# Fitting a nanobody to a bulb-type lectin domain

The surface covered by this nanobody is a patch of strands and loops on a bulb-type lectin domain-containing protein from Euteleosteomorpha. It mixes aromatic and aliphatic side chains with charged residues and accessible backbone.

Target sequence: MSKNYLSKNDELRKGDYLLSNNREFKAVFQDDGNFVIYGWKPVWHSDTADMHAVRVCMQSDCNLVMYTRDSKPLWHTNSAKDTCNMCRLHLTDEGKLVVSREYDEIWNSSNSKGMK

Starting nanobody: QVQLVESGGGLVQAGGSLRLSCAASGFTFSVHPMGWYRQAPGKQRELVAAISSSGGTDYADFVKGRFTISRGNAKNTVYLQMNSLSVEDTAVYYCATYEFSEETLEISFYWGQGTQVTVSS

Modelled complex:
């Protein structure tokens, strides 16, 4: 069963994806390193194609960070918090990526493409 | 078998209105997204409007508030209300639905046969 979320300390590797619960949206970490939400058409992307990205990590500091093979950060949501017990990334049924700390939304794809 | 049957097309003067309908069968309509695409001669098929199973809508930039997509789940029908039509809206309009494969990254579209909309100046 496909998941709509990525837990703290988990990562997406190239070809991995999240599927919304209503199955109308898919967020794909592509082989070219771009992170793209698809519905009827691409509706959002991180703009990280061809930057040598190999993984996207939902970190324990609540930041979502994209890394090269040598673990150099190349993109992030800028959502790090000093205290972060529970966080996750999820793909909503409206086609948005959301980083949550416990029950509070701290970043979303509608308002941001992330930062390089 | 998925079947999508469009109706409501025709000839209309610029500034006029048309209401398109699409009757759907062969799948559980209420849990599938629906949409309208159009294709003018010599052009690629393009999204006009989409509506999610939960009622969320998305419109192409060229619509500019002139069209409204809606769905009647009790009638298994999706609608496109088109107002303020111009000659650039002349096209065959297609009803569509889609699904993602859980096992691949591929999207599959299912199309109706289309209904012609012609806007005269």

Numbering is sequential along each chain and follows no antibody scheme. All structures and outcomes here are computed predictions, untested by experiment.

The target's strands supply Tyr17, Leu19, Lys26 and Tyr38, and its loops supply Arg23, Glu24, Phe25, Gly39 and Trp40. At the start, binder Tyr37, Leu47, Ala50, Ala96, Tyr98 and Phe109 surround target Trp40, while all three CDR loops meet target Glu24.

Each step makes one mutation in the incumbent, the best binder so far. A mutation is carried forward only if it improves on that design.

## Step 1: Glu102→Asn

What happens to predicted binding in the Glu102→Asn variant?

Result: It likely stays put. This CDR3 residue keeps its backbone hydrogen bond to target Tyr17 and trades a salt bridge with target Arg23 for a hydrogen bond. The negative charge appears dispensable, but with nothing gained, Glu102 stays.

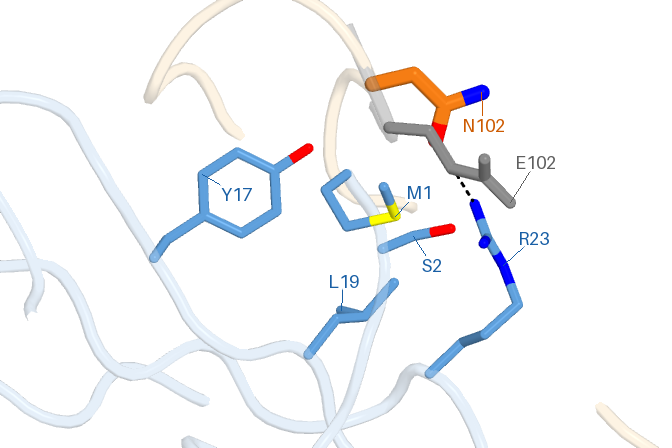
Glu102→Asn near target Tyr17, Leu19 and Arg23, with the old side chain gray, the new one orange and target residues blue. Throughout, dashed lines are the polar contacts of just the one model drawn; some don't hold up in repeat predictions, and the text doesn't count them.

## Step 2: Tyr98→Glu

In which direction does the modelled affinity move with Tyr98→Glu?

Result: Sharply downward. Tyr98 in CDR3 lies against target Glu24, Gly39 and Trp40 and hydrogen-bonds to the backbone of that Glu24. The variant cannot be placed reliably. Glutamate probably fails both by removing a ring that spans two target loops and by bringing like charges together.

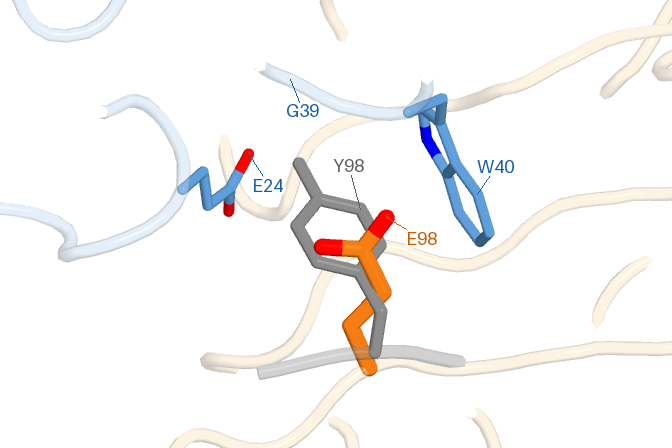
Tyr98→Glu laid onto the earlier design's pose, with target Glu24, Gly39 and Trp40.

## Step 3: Gly35→Phe

Relative to the incumbent, is the Gly35→Phe variant predicted to be a tighter or a looser binder?

Result: Much looser. Gly35 in CDR1 only grazes target Trp40, and phenylalanine leaves the complex without a dependable arrangement. A plausible reading is that glycine leaves room for the tryptophan, which a large ring would crowd.

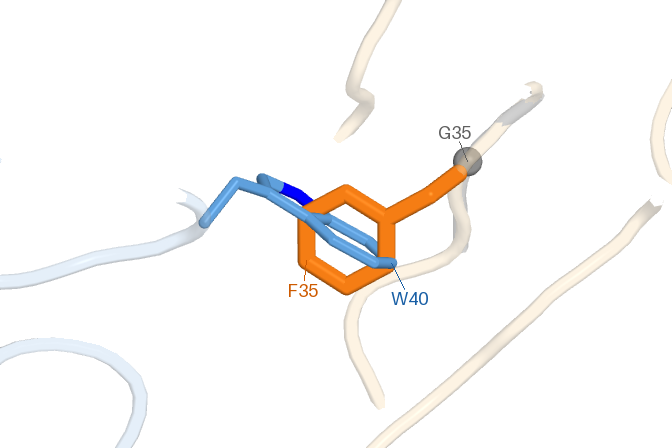
Gly35→Phe superimposed on the earlier design's pose, beside target Trp40.

## Step 4: Phe100→Val

Is predicted binding gained or reduced with Phe100→Val?

Result: Reduced. Phe100 in CDR3 reaches target Glu24, Phe25, Lys26, Tyr38 and Gly39, whereas the variant's placement is uncertain. Valine is also hydrophobic, but may be too short to cover this patch.

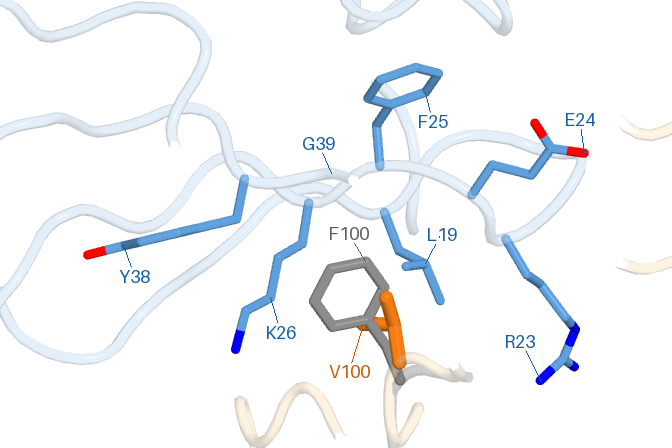
Phe100→Val amid target residues including Leu19, Phe25, Lys26 and Tyr38.

## Step 5: Thr104→Asp

What is expected to happen to binding with Thr104→Asp?

Result: It likely holds level. Thr104 in CDR3 has no lasting target contact, and aspartate merely brushes target Lys26. Binder Phe100 loses its contact with target Gly39, and binder Glu102 its salt bridge with target Arg23, at no evident net cost. Threonine stays.

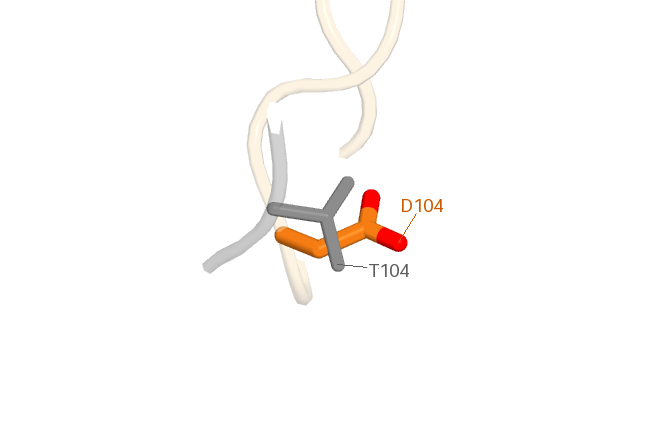
Thr104→Asp, with no target residue close enough to draw.

## Step 6: Glu102→Gln

Which way does the computed affinity move with Glu102→Gln?

Result: Nowhere; it stays about the same. Glutamine retains neither the backbone hydrogen bond to target Tyr17 nor the contacts with target Arg23. These interactions seem to contribute little in this design, and the incumbent stands.

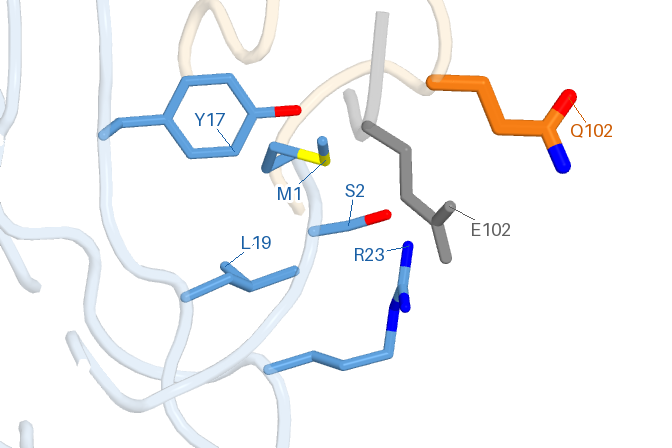
Glu102→Gln beside target Tyr17, Leu19 and Arg23.

## Step 7: Glu102→Trp

Is the Glu102→Trp variant modelled as a tighter or a looser binder than the incumbent?

Result: Looser. Glutamate's contacts with target Tyr17 and Arg23 give way to a poorly defined complex. Since asparagine and glutamine are tolerated, tryptophan's bulk or hydrophobicity is a likelier cause than the lost charge.

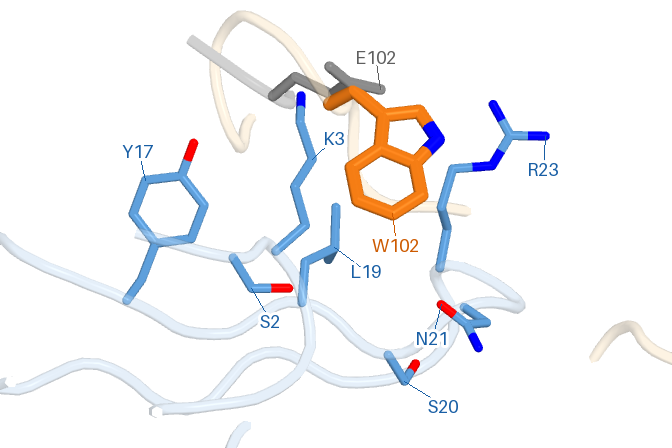
Glu102→Trp with target residues including Tyr17, Leu19, Asn21 and Arg23.

## Step 8: Phe109→Asp

Is computed binding gained or reduced with Phe109→Asp?

Result: Greatly reduced. Phe109 in CDR3 rests against target Trp40, and no trustworthy pose emerges with aspartate. A small carboxylate is costly to strip of water and presumably makes a poor substitute for a nonpolar ring.

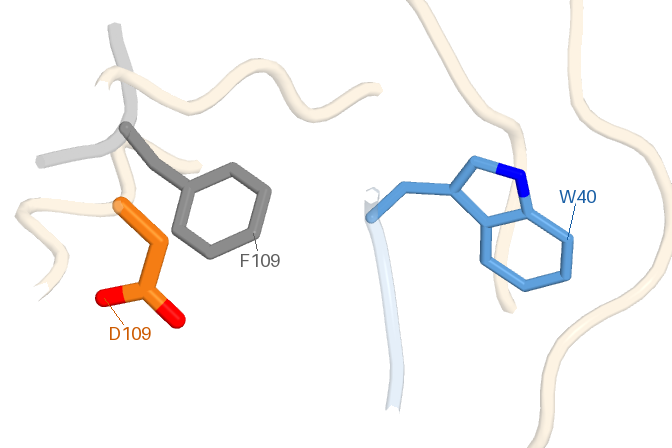
Phe109→Asp next to target Trp40.

## Step 9: Ser101→Tyr

What happens to modelled binding in the Ser101→Tyr variant?

Result: It likely goes down. Ser101 in CDR3 makes only glancing contact with target Lys26, and the variant's position on the target is unresolved. The contacts do not explain the loss.

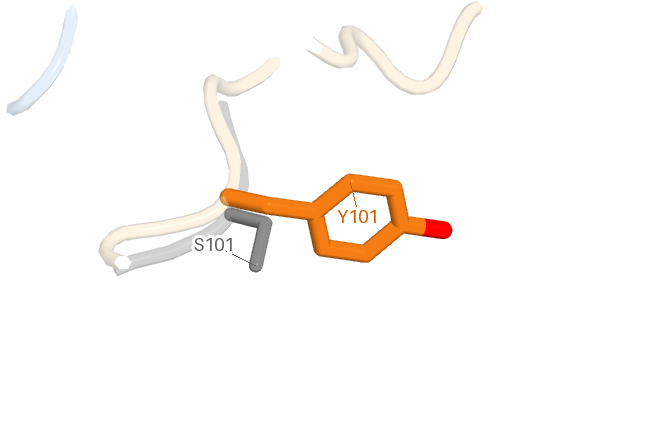
Ser101→Tyr, with no target residue within drawing range.

## Step 10: Ala50→Glu

In which direction does the predicted affinity move with Ala50→Glu?

Result: Steeply downward. The methyl group of Ala50 in CDR2 sits against target Trp40, while the glutamate variant finds no convincing fit. Extra length and charge are probably both unwelcome here, though this mutation cannot separate them.

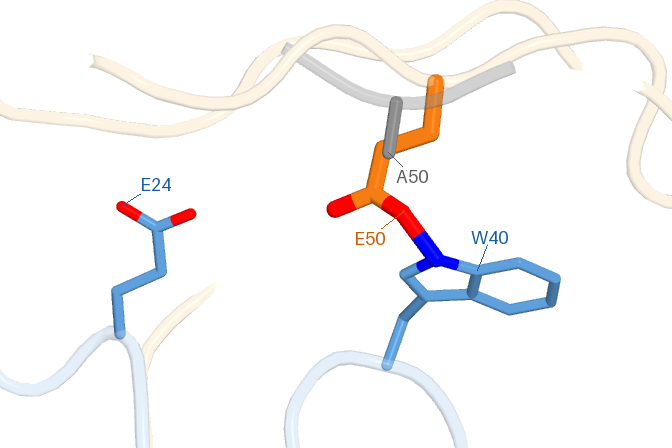
Ala50→Glu with target Glu24 and Trp40.

## Step 11: Glu106→Tyr

Against the incumbent, is the Glu106→Tyr variant expected to be a tighter or a looser binder?

Result: Probably looser. Glu106 in CDR3 skims target Lys26, and tyrosine finds no steady partner, although binder Ile107 gains contact with target Tyr38. Losing a weak attraction to the lysine might matter, but the contacts give no clear explanation.

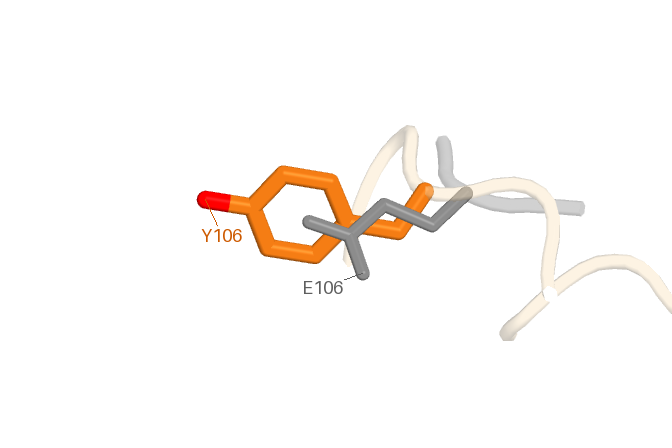
Glu106→Tyr, with no target residue near enough to show.

## Step 12: Leu105→Gly

Is modelled binding gained or reduced with Leu105→Gly?

Result: Gained, by a large margin. Leu105 in CDR3 leans on target Tyr17, whereas glycine hydrogen-bonds through its backbone to target Tyr17 and Lys26. Glycine has no side chain and can adopt backbone angles that leucine disfavors, which may let the loop settle closer to these strands. This variant becomes the incumbent.

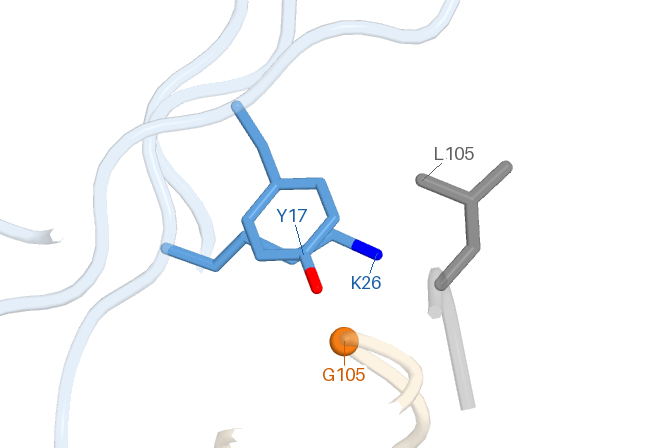
Leu105→Gly with target Tyr17 and Lys26, the old binder laid onto the new pose.

## Step 13: Ile107→Gln

What happens to computed binding when Ile107→Gln is added?

Result: It likely stays put. Ile107 in CDR3 has no consistent target contact, while glutamine hydrogen-bonds to the backbone of target Gly39. Binder Pro33 and Ala96 also gain contact with target Trp40. These additions bring no clear benefit, so the incumbent keeps isoleucine.

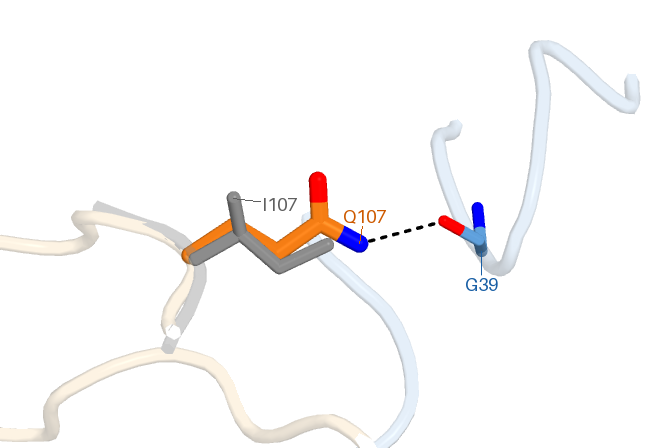
Ile107→Gln beside target Gly39.

## Step 14: Pro33→Tyr

Which way is affinity expected to move with Pro33→Tyr?

Result: Far downward. Pro33 in CDR1 touches target Glu24. Tyrosine keeps that contact and adds packing and a hydrogen bond with target Trp40, but binder Ser53 loses its backbone hydrogen bond to target Glu24. The larger residue may disturb the seating of CDR2 or remove useful rigidity from CDR1.

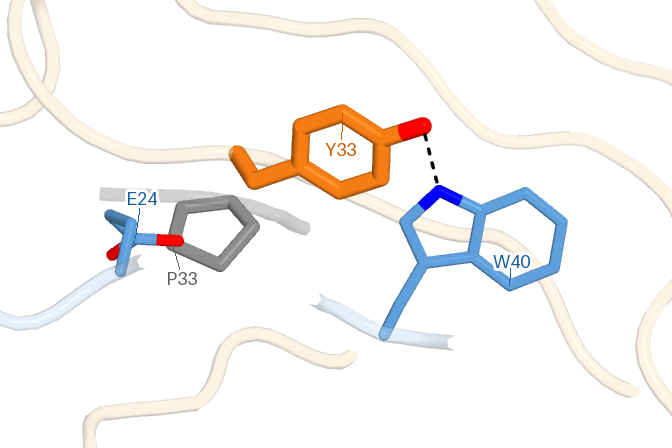
Pro33→Tyr with target Glu24 and Trp40.

## Step 15: Tyr98→Phe

Is the Tyr98→Phe variant predicted to be a tighter or a looser binder than the incumbent?

Result: Looser. The ring still meets target Glu24, Gly39 and Trp40, but the incumbent's hydrogen bonds to the backbone of target Glu24 and Trp40 disappear. Only the hydroxyl is removed, suggesting that this position uses a polar anchor as well as a ring.

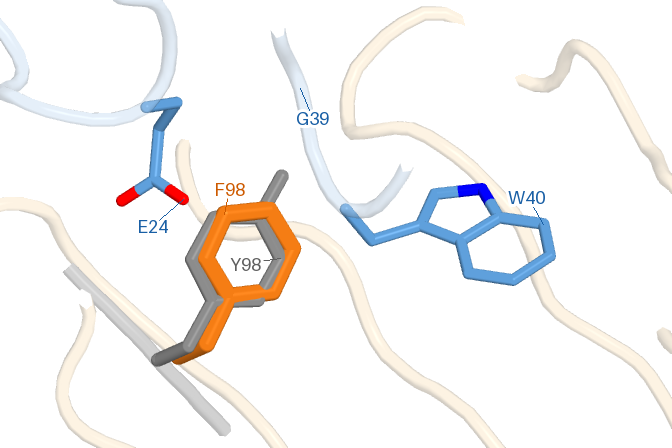
Tyr98→Phe among target Glu24, Gly39 and Trp40.

## Step 16: Phe100→Ile

Is predicted binding gained or reduced with Phe100→Ile?

Result: Gained. Isoleucine keeps the incumbent's contacts with target Leu19, Phe25 and Lys26, giving up those with target Glu24 and Tyr38 and a backbone hydrogen bond with target Arg23.

Elsewhere, binder Pro33 and Ala96 gain contact with target Trp40, and binder Glu102 regains its backbone hydrogen bond to target Tyr17. Binder Tyr98 loses its hydrogen bond to target Trp40, and binder Asp58 and Glu99 lose salt bridges with target Lys41 and Arg23, respectively.

Isoleucine may offer reach that valine lacks while seating more easily than phenylalanine. It joins Gly105 in the incumbent.

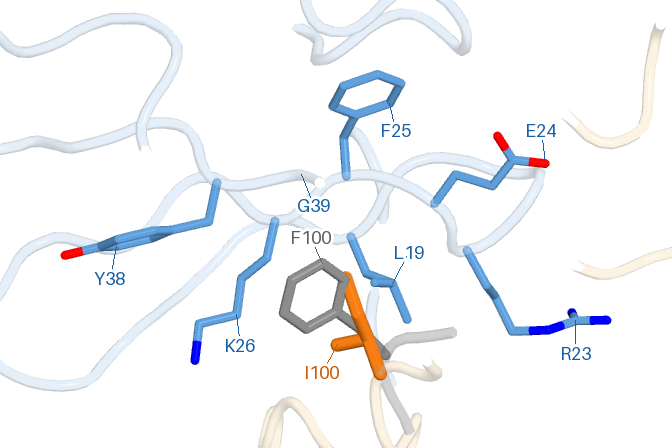
Phe100→Ile amid target residues including Leu19, Phe25, Lys26 and Tyr38.

## Step 17: Pro33→Ile

What happens to predicted binding in the Pro33→Ile variant?

Result: It likely goes down. Isoleucine adds target Phe25 to proline's contacts with target Glu24 and Trp40, and binder Asp58 engages target Trp40 and Lys41. However, binder Tyr37 and Ala96 lose their hold on that tryptophan. As with tyrosine, a larger residue seems to make its contacts at the expense of more useful ones.

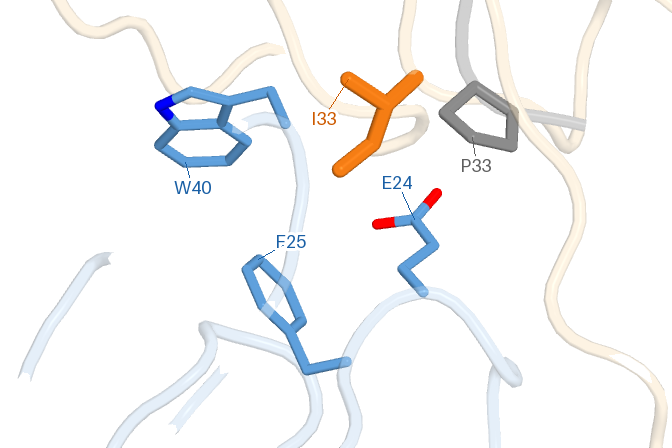
Pro33→Ile with target Glu24, Phe25 and Trp40.

## Step 18: Phe109→Tyr

In which direction does the modelled affinity move with Phe109→Tyr?

Result: Downward. Tyrosine forms a hydrogen bond to the backbone of target Gly39 but gives up phenylalanine's packing against target Trp40. Together with the aspartate variant, this suggests that nonpolar contact is the main job of this position.

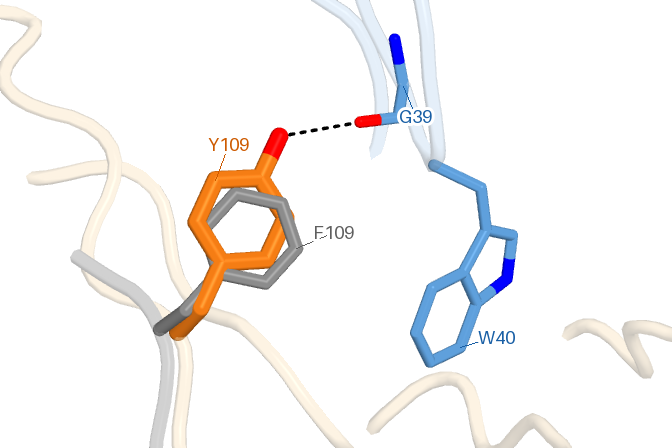
Phe109→Tyr near target Gly39 and Trp40.

## Step 19: Ile107→Gln

Relative to the present incumbent, is the Ile107→Gln variant computed to be a tighter or a looser binder?

Result: Tighter. Isoleucine's contact with target Tyr38 is exchanged for a hydrogen bond to the backbone of target Gly39, a natural partner for an amide. Binder Thr104 also gains a backbone hydrogen bond to target Tyr17. The same mutation is neutral in step 13, where the binder differs only at position 100, so its benefit appears to depend on Ile100. Glutamine is kept.

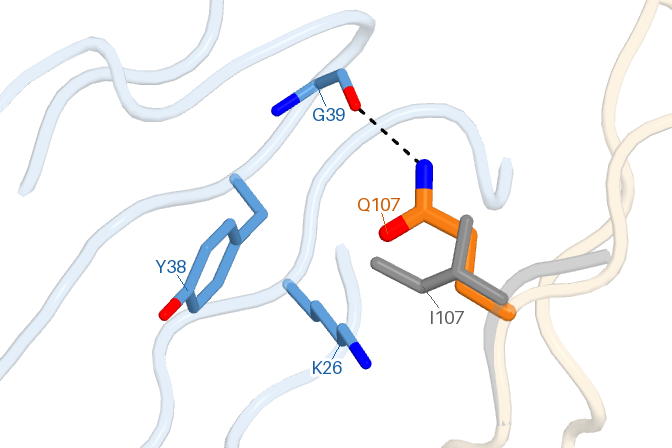
Ile107→Gln with target Lys26, Tyr38 and Gly39.

## The resulting design

The best design of the series carries Phe100→Ile + Leu105→Gly + Ile107→Gln, all in CDR3. It is predicted to bind far better than the start, and its interface is modelled with confidence.

Final sequence: QVQLVESGGGLVQAGGSLRLSCAASGFTFSVHPMGWYRQAPGKQRELVAAISSSGGTDYADFVKGRFTISRGNAKNTVYLQMNSLSVEDTAVYYCATYEISEETGEQSFYWGQGTQVTVSS

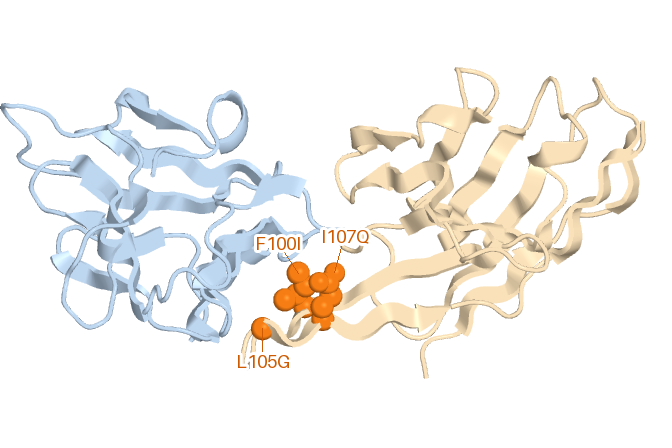
The whole final complex, with the target pale blue, the binder pale orange and the side chains that differ from the start as orange spheres.

## What this target wants from a binder

The predictions favor a largely nonpolar enclosure for target Trp40, formed by binder Pro33, Tyr37, Leu47, Ala50, Ala96, Tyr98 and Phe109. Within and beside it, they prefer small residues at binder positions 35 and 50, proline at 33, tyrosine with its hydroxyl at 98, and phenylalanine at 109. Binder Ser53, never varied here, holds target Glu24 with hydrogen bonds.

Along CDR3, they favor isoleucine at 100 against target Leu19, Phe25 and Lys26, and glycine at 105 for backbone hydrogen bonds to target Tyr17 and Lys26. With both in place, glutamine at binder position 107 usefully reaches the backbone of target Gly39. Binder position 102 accepts glutamate, asparagine or glutamine in the starting design.

The binder changes they disfavor are acidic residues at 50, 98 or 109, large aromatics at 35, 101, 102 and probably 106, bulkier replacements for Pro33, and a residue as short as valine at 100. An added contact is a poor guide by itself, and should be weighed against the packing and hydrogen bonds it displaces.